# Side-chain swaps in a nanobody against an SgcJ/EcaC family oxidoreductase

The surface covered by this nanobody combined strands, a helical stretch and nearby loops of a bacterial SgcJ/EcaC family oxidoreductase, with hydrophobic side chains lying among charged ones. All structures and effects on binding were computed, and none was measured.

Target sequence: MAVEKLYDDAWNQGDAGMLSSFFTPDAVIINPHGEVVEGRDEFKDLMGSLFLSRFKGSIHESKILRIHFLQGGVAVVDGEATVTEMSEQGDRSVTVVRFTDVMVKDSGRWLISDTRAYVFAPNQQS

Starting nanobody: QVQLQESGGGLVQAGGSLRLSCAASGSTRLIFIMGWYRQAPGKEREFVAGITRLGITNYADSVKGRFTISRDNAKNTVYLQMNSLKPEDTAVYYCAVSLDFFGTTPSRDEESWNYWGQGTQVTVSS

Residues are numbered sequentially along each chain, without an antibody numbering scheme. Each round altered the parent, meaning the best design up to that point.

## Round 1: F102I

Binder Phe102, in CDR3, lay against target Met47, Leu50 and Phe55. The predicted verdict on F102I was a loss. The variant could not be placed reliably, suggesting that a smaller, branched side chain covered this hydrophobic patch less well than a ring.

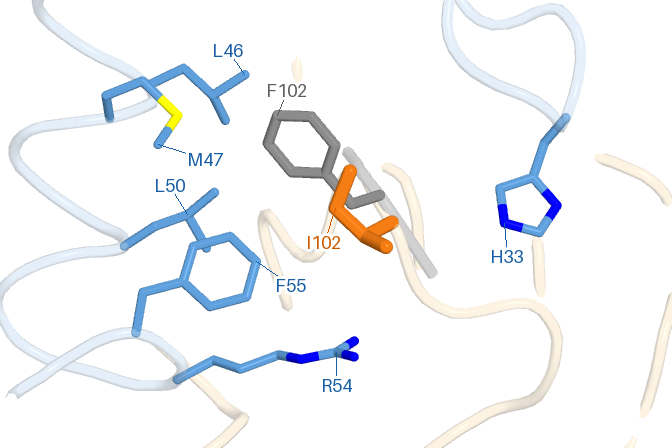
F102I near target Met47, Leu50 and Phe55, with the old side chain gray, the new one orange and target residues blue. Each close-up shows one of several predicted models, with close polar atoms joined by dashes; the description keeps to bonds found in a majority of the models.

## Round 2: R29S

Binder Arg29, in CDR1, formed salt bridges with Glu42 and Asp45 on the target helix. As modeled, R29S impaired binding. Its placement was uncertain, plausibly because serine lacked the reach and charge to pair with these acids.

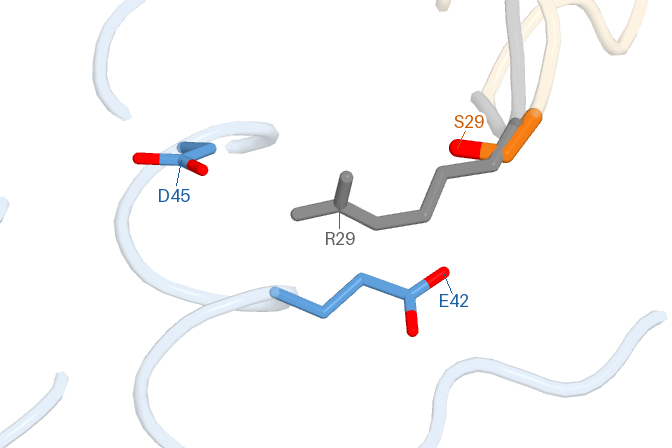
R29S near target Glu42 and Asp45.

## Round 3: R29Y/E111Y/N114L

These swaps replaced the binder's salt-bridging Arg29, its Glu111 near like-charged target Glu88, and its Asn114, which hydrogen-bonded to target Ser53. With all three applied, predicted binding went down. No dependable binding mode emerged, and although losing Arg29 might have sufficed, the effects could not be separated.

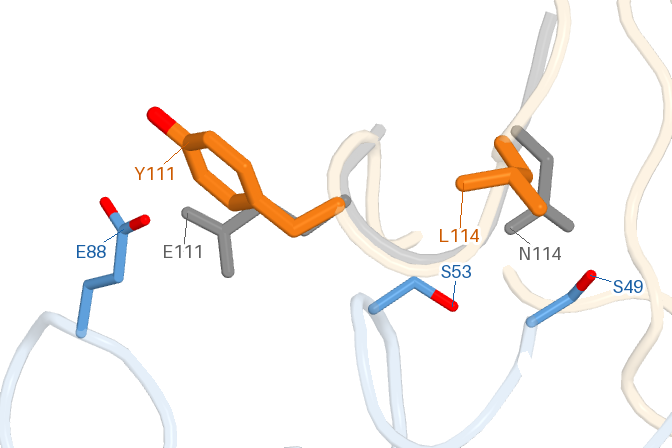
E111Y/N114L near target Ser49, Ser53 and Glu88.

## Round 4: L54R

Binder Leu54, in CDR2, rested on target Gly34 and Glu35. The L54R variant was predicted to bind more tightly and became the parent. The arginine made a salt bridge with Glu35 and hydrogen-bonded to the backbone of target His33 and Gly34, so it probably suited this polar, acidic edge better than leucine.

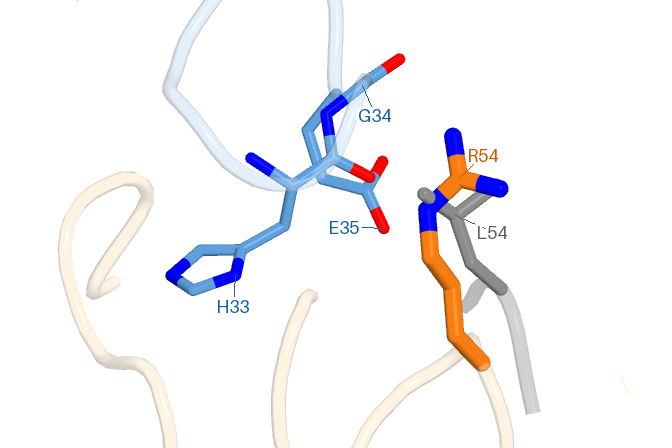
L54R near target His33, Gly34 and Glu35.

## Round 5: G103A

Binder Gly103 only grazed target His33 and Arg54. The computed verdict on G103A was neutral, and the parent was retained. Alanine made similarly faint contact, while binder Asp100 gained contact with target Leu50. A methyl group apparently fitted but added little.

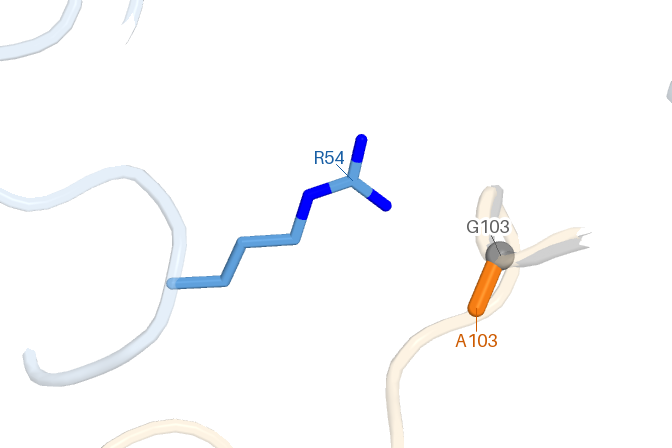
G103A near target Arg54.

## Round 6: R29L

In this parent, binder Arg29 lay against target Glu42 and formed a salt bridge with it. In the model, R29L severely impaired binding. The complex was poorly defined, which, together with the serine result, pointed to a need for positive charge that hydrophobic bulk could not meet.

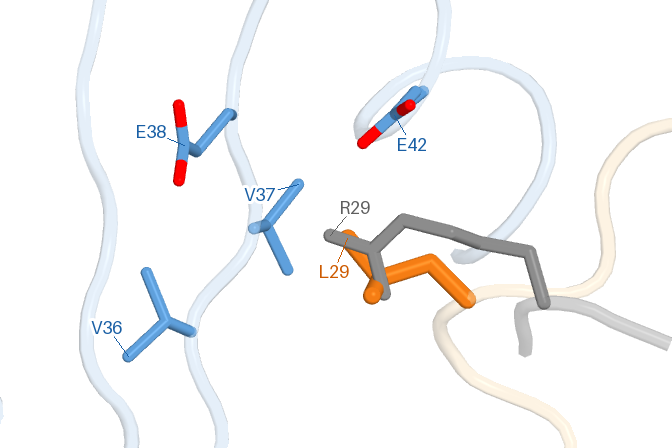
R29L near target Val36, Val37, Glu38 and Glu42.

## Round 7: S112N

Binder Ser112, in CDR3, made marginal contact with target Arg54. With S112N applied, expected binding went up, and the swap was kept. Asparagine lay against that arginine and hydrogen-bonded to its backbone, presumably reaching where serine had fallen short.

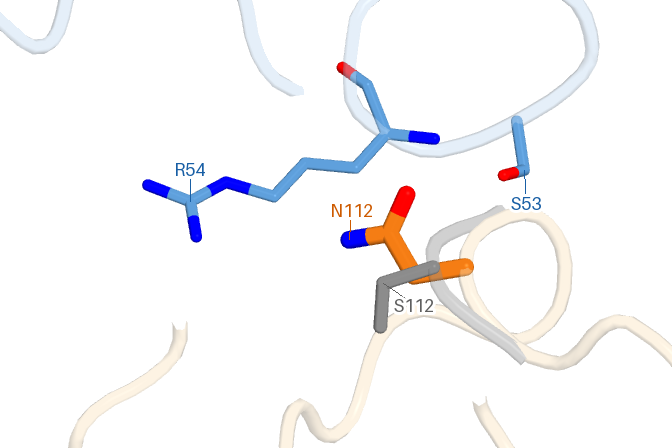
S112N near target Ser53 and Arg54.

## Round 8: L99H/T104D

Binder Leu99 brushed target Leu46, Ser49 and Leu50, while binder Thr104 sat against target His33. The L99H/T104D variant was predicted to bind more tightly and became the parent. His99 hydrogen-bonded to Ser49, and Asp104 to His33. Binder Leu30 also gained contact with target Asp45, while binder Arg29 lost contact with target Glu38. The new polar pairings may have explained the gain, but neither swap was tried alone.

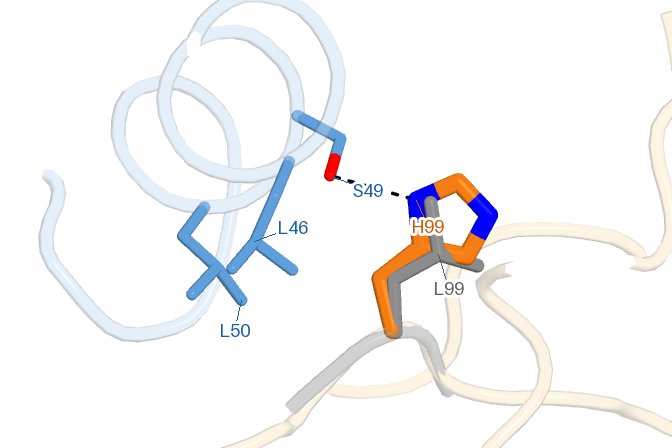
L99H near target Leu46, Ser49 and Leu50.

## Round 9: L30I

Binder Leu30, in CDR1, nestled against target Glu42, Asp45 and Leu46. The predicted verdict on L30I was a loss. Isoleucine touched the same residues, so the contacts offered no explanation, although branching nearer the backbone may have fitted less well.

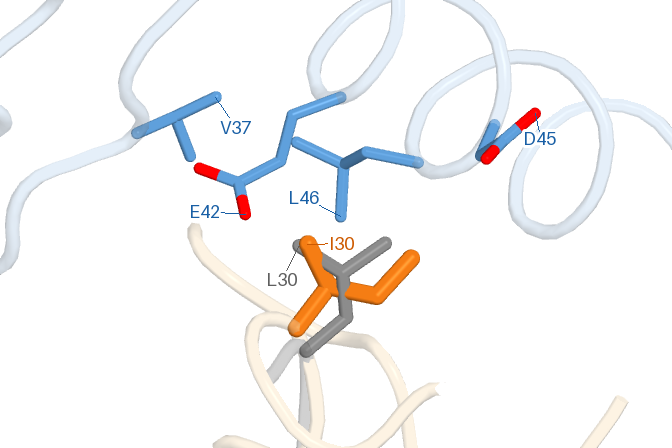
L30I near target Val37, Glu42, Asp45 and Leu46.

## Round 10: F101N/F102E/N112W

Binder Phe101 lay against target Ile29, Asn31, Glu35, Val36, Val37 and Leu46, with a backbone hydrogen bond to Asn31. Binder Phe102 covered the neighboring hydrophobic patch, and Asn112 met target Arg54. As modeled, F101N/F102E/N112W greatly weakened binding. No trustworthy placement was found. Replacing both rings with polar groups probably dismantled the hydrophobic core, though tryptophan may have contributed.

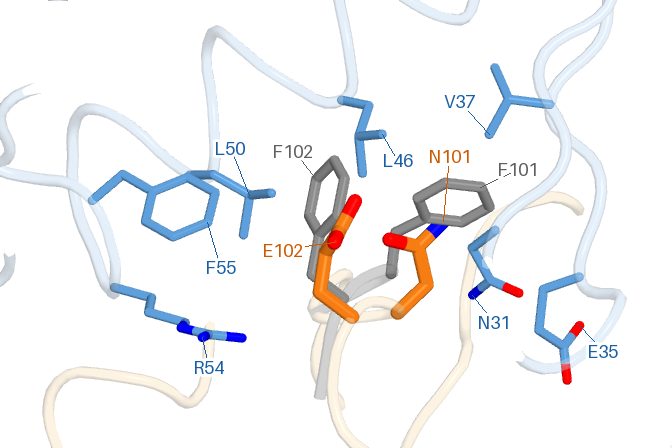
F101N/F102E laid onto the earlier design's pose, near target Asn31, Val37, Leu46, Leu50 and Phe55.

## Round 11: F101Y

This swap added a hydroxyl to binder Phe101, the ring between the target's strands and Leu46. With F101Y applied, predicted binding fell. Tyrosine hydrogen-bonded to the backbone of target Ile29, Asn31 and Glu35 but lost close packing with Ile29 and Val36. The new bonds may not have repaid the cost of burying a hydroxyl.

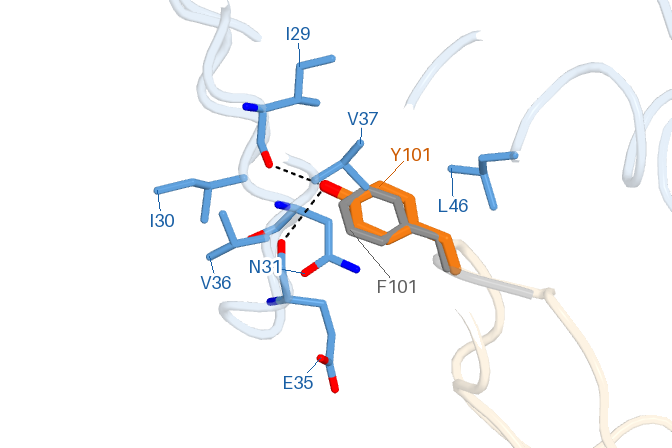
F101Y near target Ile29, Asn31, Glu35, Val36, Val37 and Leu46.

## Round 12: F32Y

Binder Phe32, in CDR1, leaned on target Glu35. The F32Y variant was expected to bind less tightly than the parent. Tyrosine kept that contact and gained no hydrogen bond to the target, leaving the loss unexplained.

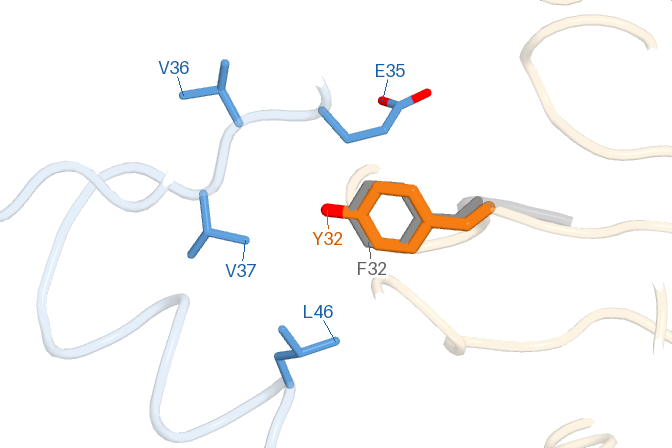
F32Y near target Glu35, Val36, Val37 and Leu46.

## Round 13: G103Q

Binder Gly103 still had only slight contact with target His33 and Arg54. The computed verdict on G103Q was a loss. Glutamine did hydrogen-bond to that arginine, but its bulk may have sat poorly in the loop.

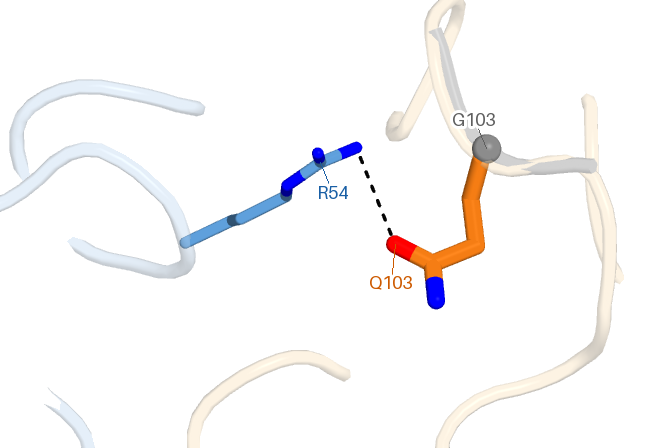
G103Q near target Arg54.

## Round 14: G103A/D109R/E111H

In the binder, Gly103 skimmed the target, Asp109 had no steady contact, and Glu111 lay near target Glu88. As modeled, G103A/D109R/E111H enhanced binding, and all three swaps were carried forward. His111 rested on target Ser53 and hydrogen-bonded to its backbone, whereas Ala103 stayed marginal and Arg109 found no steady partner. The new bond and reduced charge repulsion were plausible causes, but no variant isolated E111H.

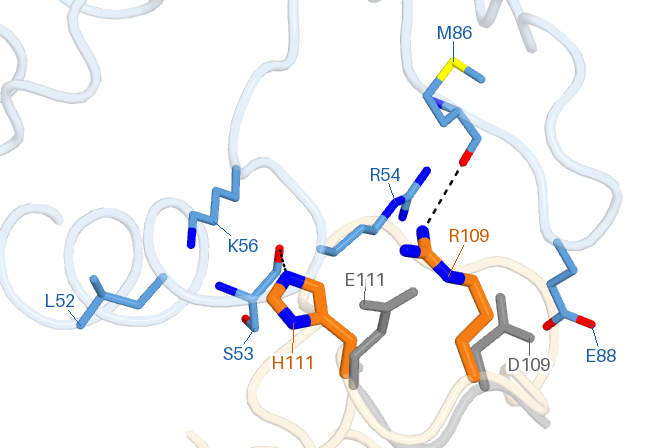
E111H/D109R near target Ser53, Arg54 and Glu88.

## Round 15: L30V/A103G

Binder Leu30 spanned target Glu42, Asp45 and Leu46, while binder Ala103 grazed target His33 and Arg54. With L30V/A103G applied, predicted binding dropped sharply. Valine reached only Glu42, and binder Arg29 lost a hydrogen bond to the target's Val36 backbone. Since glycine and alanine had performed alike in round 5, the shorter valine was the likelier cause, though it was not tested alone.

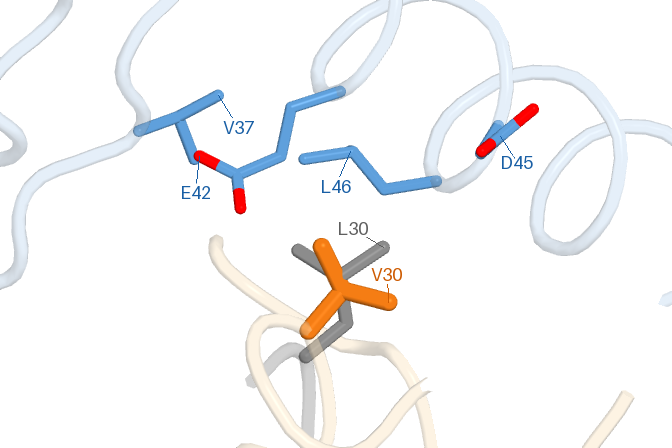
L30V near target Val37, Glu42, Asp45 and Leu46.

## Round 16: A103D

Binder Ala103 lightly touched target His33 and Arg54. The A103D variant was predicted to bind less tightly than the parent. Aspartate only grazed target Arg54, binder Asp104 lost its hydrogen bond to His33, and binder Arg54 shifted its bond from the His33 side chain to the backbone. As with glutamine, a larger polar group seemed to unsettle the loop.

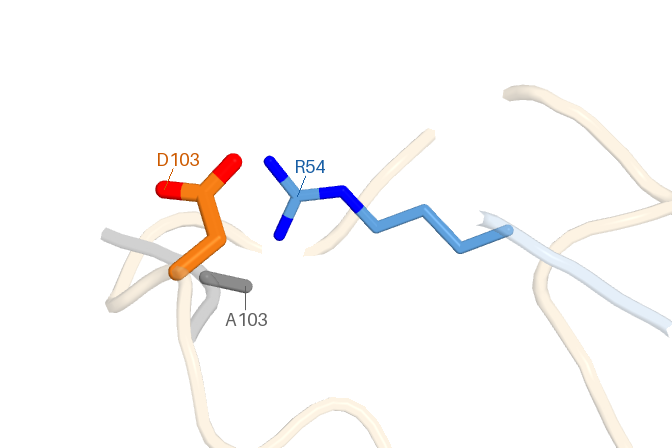
A103D near target Arg54.

## The final design

The best design came from round 14 and carried L54R/L99H/G103A/T104D/D109R/E111H/S112N. It was predicted to bind far better than the starting nanobody, with a confidently modeled interface.

Final sequence: QVQLQESGGGLVQAGGSLRLSCAASGSTRLIFIMGWYRQAPGKEREFVAGITRRGITNYADSVKGRFTISRDNAKNTVYLQMNSLKPEDTAVYYCAVSHDFFADTPSRREHNWNYWGQGTQVTVSS

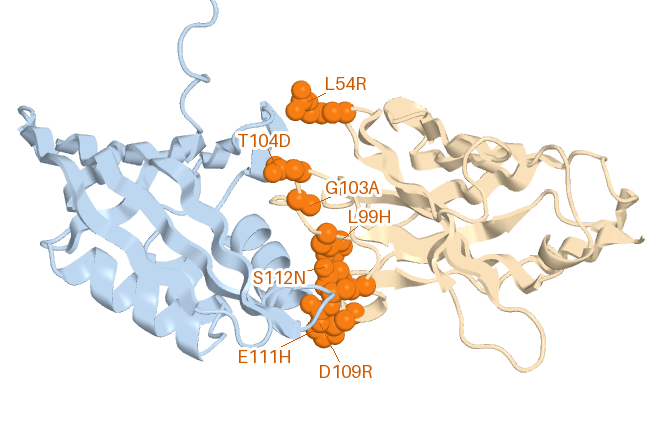
The final complex, with the target pale blue, the binder pale orange and side chains that differ from the start as orange spheres.

## What this target wants from a binder

The predictions favored a hydrophobic core, with binder Phe101 between the target's strands and Leu46, and binder Phe102 over target Met47, Leu50 and Phe55. Beside it, they favored binder Arg29 facing target Glu42 and binder Leu30 along the helix.

At the rim, they favored polar side chains with partners in reach: binder Arg54 by target His33, and binder Asn112 by target Arg54. The binder's His99, Asp104 and His111 bonded to target Ser49, His33 and Ser53, respectively, but were supported only in combination. Salt bridges from binder Arg53 to target Glu35 and binder Asp100 to target Arg54 were present at start and finish but went untested.

The predictions disfavored removing the charge at binder position 29, β-branched residues at 30, tyrosine at 32 or 101, loss of the ring at 102, and glutamine or aspartate in place of a small residue at 103. An added hydrogen bond did not by itself ensure better predicted binding.